Biochemist: The target is a bacterial RNA-binding S4 domain-containing protein: MRLDLFLKTSRLVKQRSLAKRACDGGRVKVGGRAAKASHHVHPGERLRIAYPTKVVEVEVVEVPEGNVSRARARELYRVLSEERVDEFWPDRAR

The starting design is an 89-residue minibinder: NNSPEAILAALAANLPPEELEEELEETIDDMLLEPVLYFGQMMDQIEKQIAGLSRRERRRIKRMYYRQFRRMFDEYKRYLEKLKRKLLQ

Backbone model:
Amino acid sequence: MRLDLFLKTSRLVKQRSLAKRACDGGRVKVGGRAAKASHHVHPGERLRIAYPTKVVEVEVVEVPEGNVSRARARELYRVLSEERVDEFWPDRAR
Amino acid sequence: NNSPEAILAALAANLPPEELEEELEETIDDMLLEPVLYFGQMMDQIEKQIAGLSRRERRRIKRMYYRQFRRMFDEYKRYLEKLKRKLLQ
Repeated sequence: MRLDLFLKTSRLVKQRSLAKRACDGGRVKVGGRAAKASHHVHPGERLRIAYPTKVVEVEVVEVPEGNVSRARARELYRVLSEERVDEFWPDRAR
Repeated sequence: NNSPEAILAALAANLPPEELEEELEETIDDMLLEPVLYFGQMMDQIEKQIAGLSRRERRRIKRMYYRQFRRMFDEYKRYLEKLKRKLLQ
């Protein structure tokens, strides 16, 4: 499953087009490296999503064949950490 | 109606109270991410336009845009948090 679709399916980013733009904007890392929206996600991979006000790191538990329920979506990953930060500010633009 | 108020109100109308706060927070995270990504794309274009300037001048121009955007972003974030609080009363 593509990374942008996994982010949508897991509800980590609720819209696929927004998930694609987040990857293109360097907001999503896989294994510590910036990842393309087209990256194929596998169980055991670590995703780092930099939201404007927090950074969330997750481990992929399961990659589904398609759409899943809201409750099921939360079972697709395990939260490793969540930290409140300011991630859009000038040090990144620098 | 696609306003943030309409979207968040629809969640409140369709979710049990025990699920609502988390769903509102997740939806607001998406709403906040969108303008930041749009601003990043705009800054990529601005950086191309100013590439011929000195590093000091480029930094000054970028800071100006970031300061203006940050002010608008903080206002938007406060607005969304206010909507969330109303719906969780």

Where do they meet?

Structural biologist: The binder's second helix lays acidic side chains near target Lys14, Arg21, Lys54, Arg70 and Arg74, and nonpolar ones against target Leu18, Ala22 and Pro52. Its third helix meets the target loops bearing Pro52 and Phe88. The structures are computed, so every binding effect is a prediction rather than a measurement.

Biochemist: Take the start as our working design, the one to beat. Is binding impaired by E23Y/L32Y?

Structural biologist: Yes, it is predicted to be impaired. In the second helix, binder Glu23 forms salt bridges with target Arg11, Lys14 and Arg70, whereas tyrosine keeps only Arg70, through packing and a hydrogen bond. Binder Tyr32 settles against target Pro52 and Thr53. Losing charge beside a basic cluster may be the cost, though either replacement could contribute.

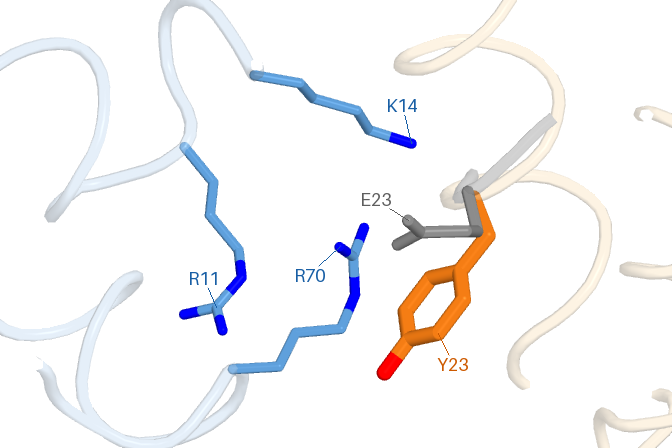
E23Y is shown with the old side chain gray, the new one orange, and target Arg11, Lys14 and Arg70 blue. Here and below, any dashes link polar atoms that lie close in one sampled model; only those that persist from model to model count as bonds in the text.

Biochemist: Does D30Y/L32Y hurt or help?

Structural biologist: It hurts predicted binding badly. Binder Asp30 lies against target Val13, Lys14 and Leu18 and hydrogen-bonds to the Lys14 backbone, while binder Leu32 only grazes target Pro52. The variant cannot be placed reliably, so it is only an inference that tyrosine fits poorly where the short aspartate sits.

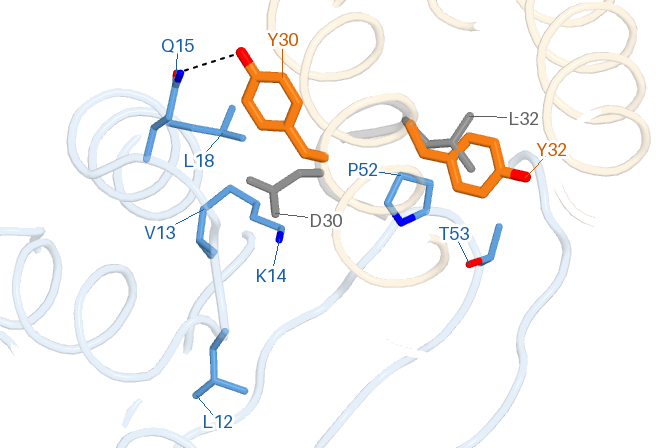
D30Y/L32Y is shown with target Val13, Lys14, Leu18, Pro52 and Thr53.

Biochemist: Does E19F/Q41H weaken binding?

Structural biologist: No, modelled binding looks unaffected. Binder Phe19 gives up the glutamate's salt bridge to target Arg70, but binder Glu22 and Glu26 pick up that arginine, perhaps compensating. Binder Gln41 only brushes target Arg21, and histidine finds no lasting partner. The working design stays as it is.

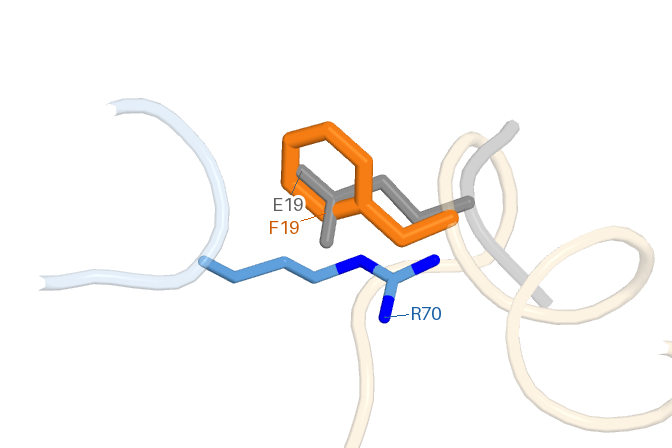
E19F is shown with target Arg70.

Biochemist: Does E22R/G40Q leave binding unchanged?

Structural biologist: No, predicted binding goes up, and this becomes the working design. Binder Gly40 has no stable contact, whereas glutamine reaches from the second helix to hydrogen-bond with target Arg27 and the Gly25 backbone, and rests against target Arg92. Binder Arg22 still touches target Arg74, but like charges replace a salt bridge. That makes the glutamine the likelier contributor, although the replacements come together.

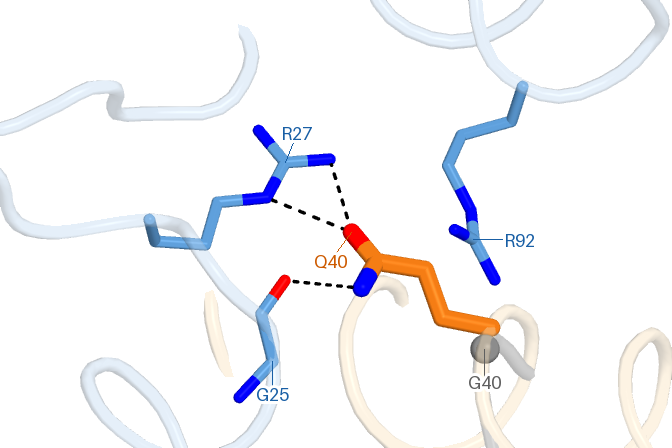
G40Q is shown with target Gly25, Arg27 and Arg92.

Biochemist: Is it true, as my colleague thinks, that V36W/Q40W binds more poorly than the working design?

Structural biologist: Yes, the prediction agrees. Binder Trp36 keeps valine's contacts with target Pro52 and Phe88 and adds Arg27 and Glu87. Binder Trp40 leans on target Arg27 without glutamine's hydrogen bonds, and binder Glu34 loses its bridge to target Arg21. Extra bulk seems a poor exchange for those polar contacts.

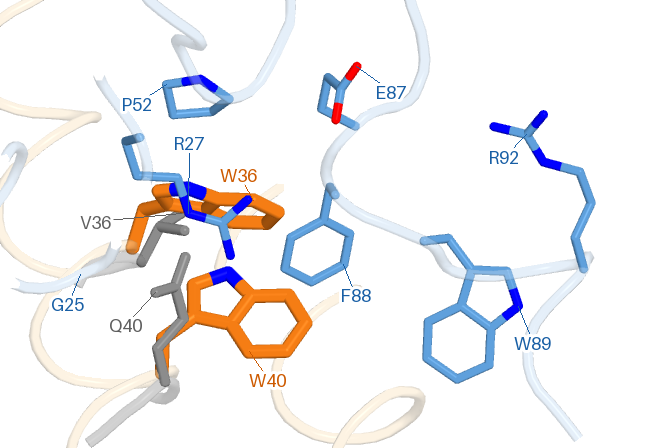
V36W/Q40W is shown with target Gly25, Arg27, Pro52, Glu87 and Phe88.

Biochemist: Does R22V/D44Y tend to improve or spoil binding?

Structural biologist: It seems to do neither in the models, and is not kept. Binder Val22 removes the like-charge pairing with target Arg74 but also most of the contact. Binder Tyr44 loses aspartate's salt bridge to target Arg92 and gains nothing steady. Neither Arg22 nor Asp44 looks essential to the binder.

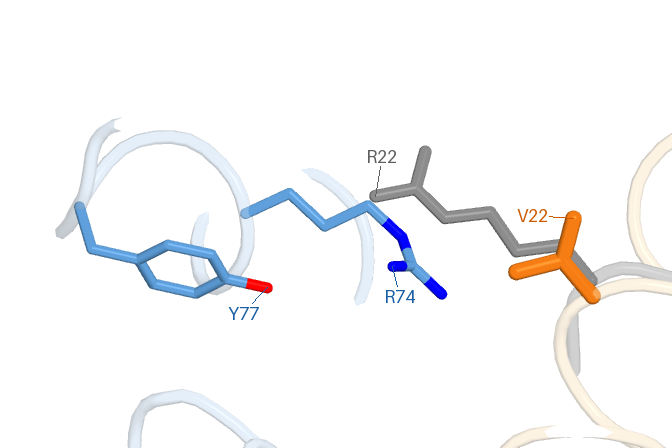
R22V is shown with target Arg74 and Tyr77.

Biochemist: Is binding impaired by E34R/D44E?

Structural biologist: No, it is predicted to be preserved. Binder Arg34 stays against target Leu18 and trades the salt bridge with target Arg21 for a hydrogen bond to Gln15. Binder Glu44 lets go of target Arg92, while binder Gln41 now bonds to target Arg21. These exchanges may cancel out, and the working design is unchanged.

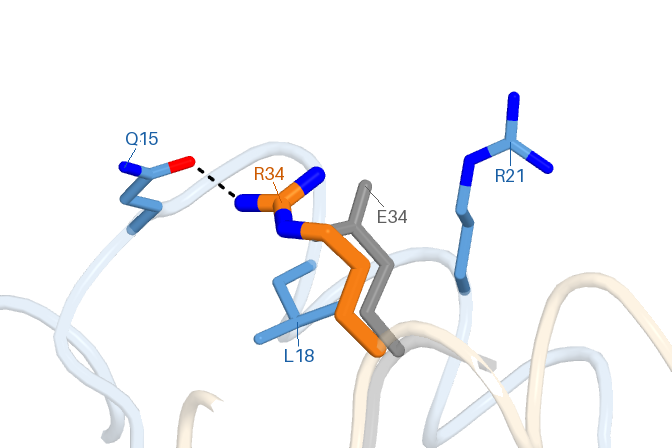
E34R is shown with target Gln15, Leu18 and Arg21.

Biochemist: Say whether V36Q/F69M hurts or helps.

Structural biologist: It hurts, by the prediction. Binder Gln36 retains target Pro52 and Phe88 and adds a hydrogen bond to Arg27. In the third helix, binder Met69 loses phenylalanine's contact with target Trp89. A polar amide may suit that nonpolar patch less well than valine, or the missing ring may matter.

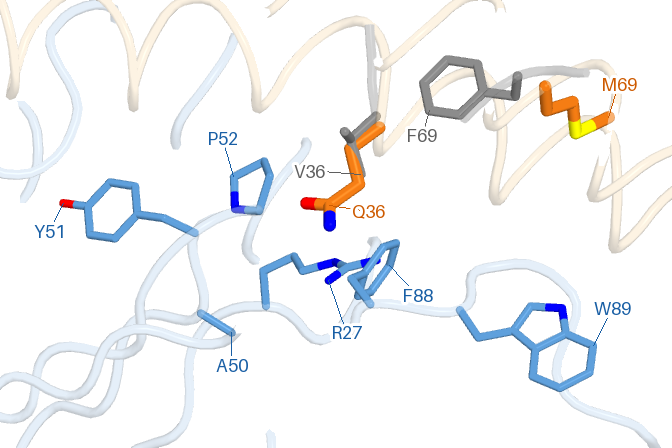
V36Q/F69M is shown with target Arg27, Pro52, Phe88 and Trp89.

Biochemist: Does L32K/L33A weaken binding?

Structural biologist: Yes, computed binding falls sharply. Binder Leu33 spans target Leu18 and Pro52, while binder Leu32 is peripheral. No trustworthy arrangement emerges for the variant, so its contacts are unknown. Alanine plausibly leaves a hydrophobic gap, and lysine adds positive charge near an already basic surface.

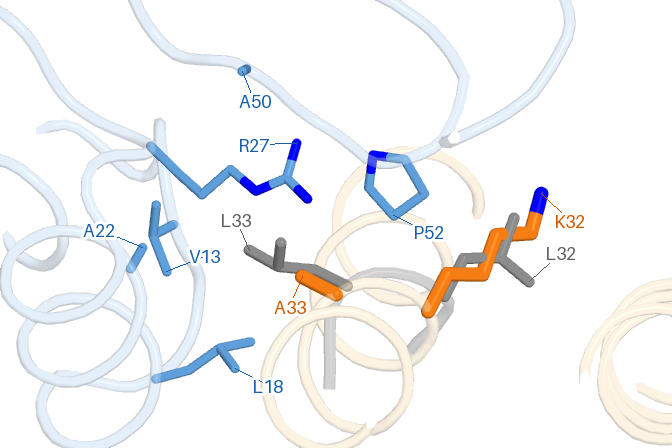
L32K/L33A is shown with target Val13, Leu18, Ala22 and Pro52.

Biochemist: Does V36Y/F69Y leave binding unchanged?

Structural biologist: No, predicted binding goes down. Binder Tyr36 keeps valine's partners and hydrogen-bonds to target Arg27, but binder Gln40 loses its bond to the target Gly25 backbone. Binder Tyr69 also drops the contact with target Trp89. A large residue at 36 may disturb its neighbours, though the replacement at 69 could equally be responsible.

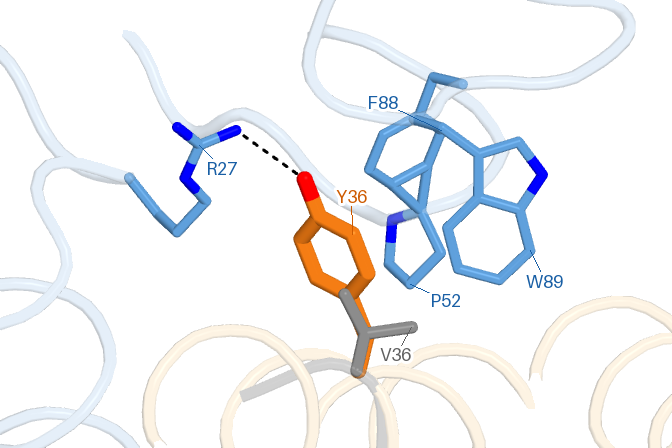
V36Y is shown with target Arg27, Pro52, Phe88 and Trp89.

Biochemist: My colleague thinks Y66W/F73R binds more poorly than the working design. Is that so?

Structural biologist: Yes, it is expected to. Both positions lie in the binder's third helix. Residue 66 shifts from target Trp89 and Arg92 to Phe88 and Arg94, and residue 73 leaves target Pro52 for Phe88. Binder Phe69 also loses target Trp89. The original aromatic residues appear to fit these loops better.

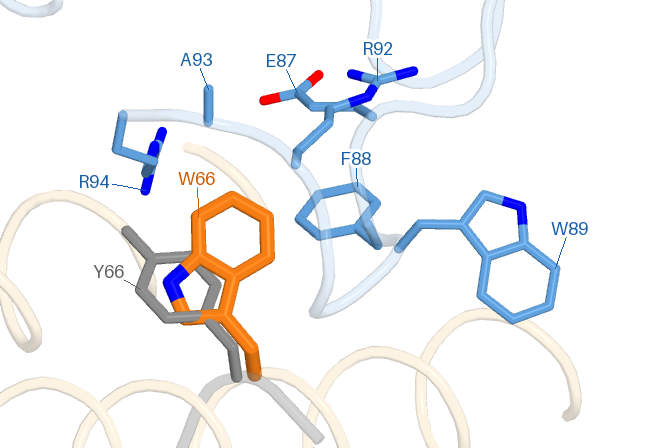
Y66W is shown with target Phe88, Trp89, Arg92 and Arg94.

Biochemist: Does L33Y/Q40N tend to improve or spoil binding?

Structural biologist: It is predicted to spoil it severely. Binder Tyr33 keeps target Leu18 and Pro52 and adds Ala22, Tyr51 and a hydrogen bond to the Ala50 backbone. However, the shorter binder Asn40 loses glutamine's hydrogen bonds, and binder Glu34 parts from target Arg21. Asparagine may lack the reach, while tyrosine may nudge the helix out of place.

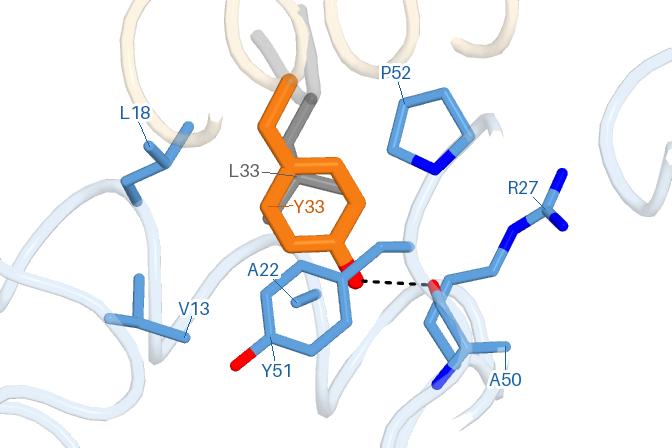
L33Y is shown with target Leu18, Ala22, Ala50, Tyr51 and Pro52.

Biochemist: Is binding impaired by E26L/D30Y?

Structural biologist: Yes, greatly so in the models. Binder Leu26 forfeits glutamate's salt bridges to target Lys14 and Arg74. Binder Tyr30 bonds to the backbone of target Arg11 instead of Lys14, and binder Glu23 loses that lysine too. Both variants containing Tyr30 fare very poorly, which points toward Asp30 without isolating it.

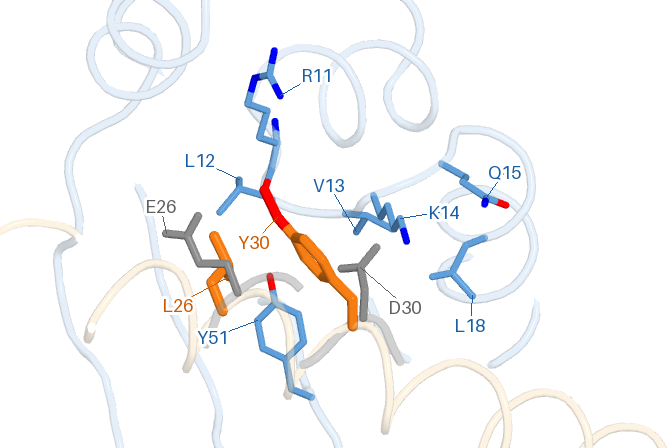
E26L/D30Y is shown with target Arg11, Leu12, Val13, Lys14 and Tyr51.

Biochemist: Does T27E/Y66Q hurt or help?

Structural biologist: Neither, as computed, and it is not carried forward. Binder residue 27 only skims target Lys14 in either form. Binder Gln66 loses tyrosine's contact with target Arg92 but stays on Trp89, suggesting that this position can manage without a ring.

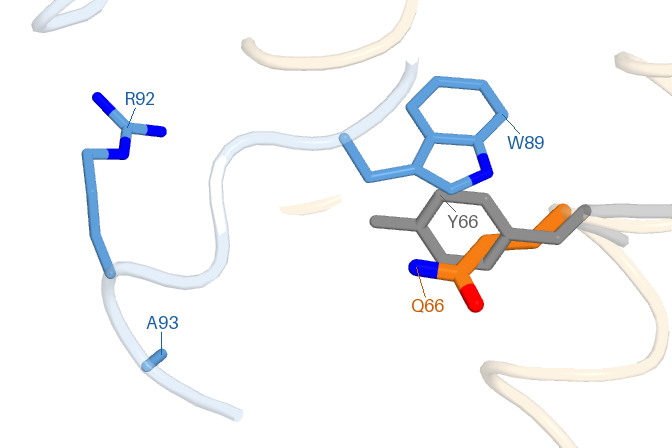
Y66Q is shown with target Trp89, Arg92 and Ala93.

Biochemist: Does Q40Y/F73L weaken binding?

Structural biologist: Yes, the predicted loss is large. Binder Tyr40 abandons target Gly25 and Arg27 to lie against Phe88 and bond to its backbone. Binder Leu73 also turns to target Phe88, leaving Pro52. The new contacts apparently cannot stand in for the glutamine's bonds and the phenylalanine's packing.

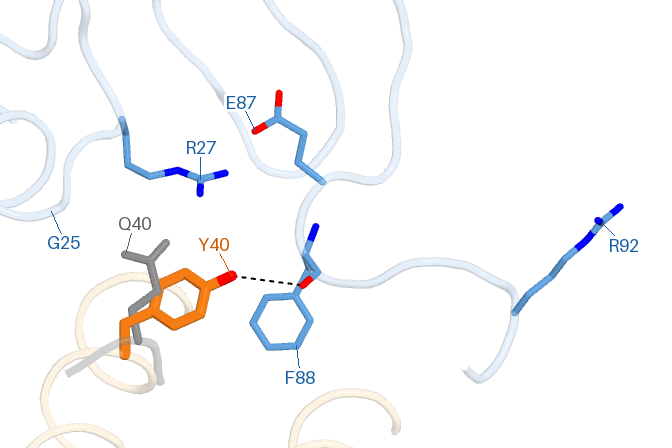
Q40Y is shown with target Gly25, Arg27, Phe88 and Arg92.

Biochemist: Does Y38T/Q41E leave binding unchanged?

Structural biologist: No, predicted binding goes up, and both replacements join the working design. Where binder Tyr38 rests against target Arg21, threonine offers a hydrogen bond. Binder Gln41 has no steady partner, but glutamate, a helical turn from Thr38, forms a salt bridge with the same arginine. A hydroxyl and a carboxylate plausibly complement its charged group, though their shares cannot be separated.

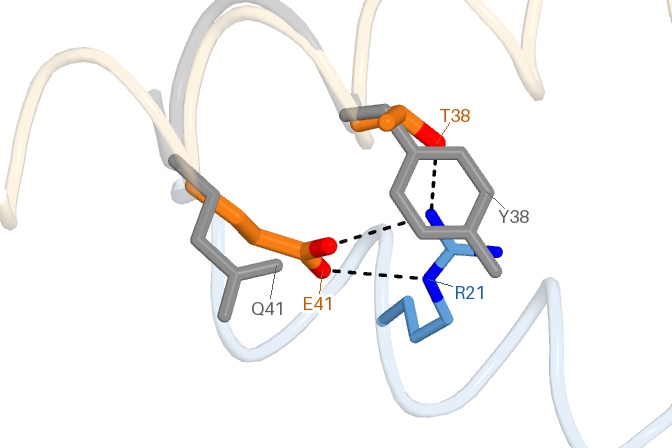
Y38T/Q41E is shown with target Arg21.

Biochemist: Which design comes out best overall?

Structural biologist: The one carrying E22R/Y38T/G40Q/Q41E, predicted to bind far better than the start, with a confidently modelled interface: NNSPEAILAALAANLPPEELERELEETIDDMLLEPVLTFQEMMDQIEKQIAGLSRRERRRIKRMYYRQFRRMFDEYKRYLEKLKRKLLQ

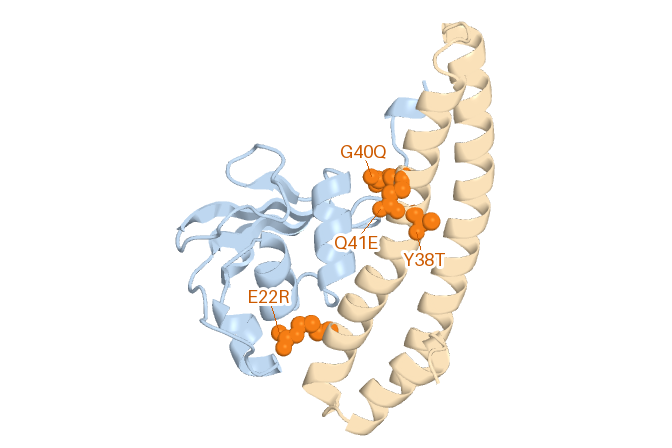
The whole final complex is shown with the target pale blue, the binder pale orange, and side chains that differ from the start as orange spheres.

Biochemist: What does this target want from a binder?

Structural biologist: The predictions favor an acidic helix with a closely fitted nonpolar centre. Binder Glu23 and Glu26 face the target's Lys14, Arg70 and Arg74 cluster, binder Asp29 pairs with target Lys54, and binder Asp30 holds the target Lys14 backbone. The binder's aliphatic Leu33, Val36 and Leu37 cover target Leu18, Ala22, Pro52 and Phe88, supported by binder Phe73 on Pro52.

Farther along, they favor glutamine at binder position 40, reaching target Gly25 and Arg27, and threonine at 38 with glutamate at 41 around target Arg21. Binder positions 19, 22, 27, 34, 44 and 66 tolerate at least some change.

Because the replacements come in pairs, lessons about single positions remain inferences. Still, the predictions argue against stripping acids from around target Lys14, putting tyrosine at binder position 30, shrinking or enlarging Leu33, enlarging Val36, replacing Phe73, or swapping Gln40 for a shorter or aromatic side chain, even when the newcomer makes additional contacts.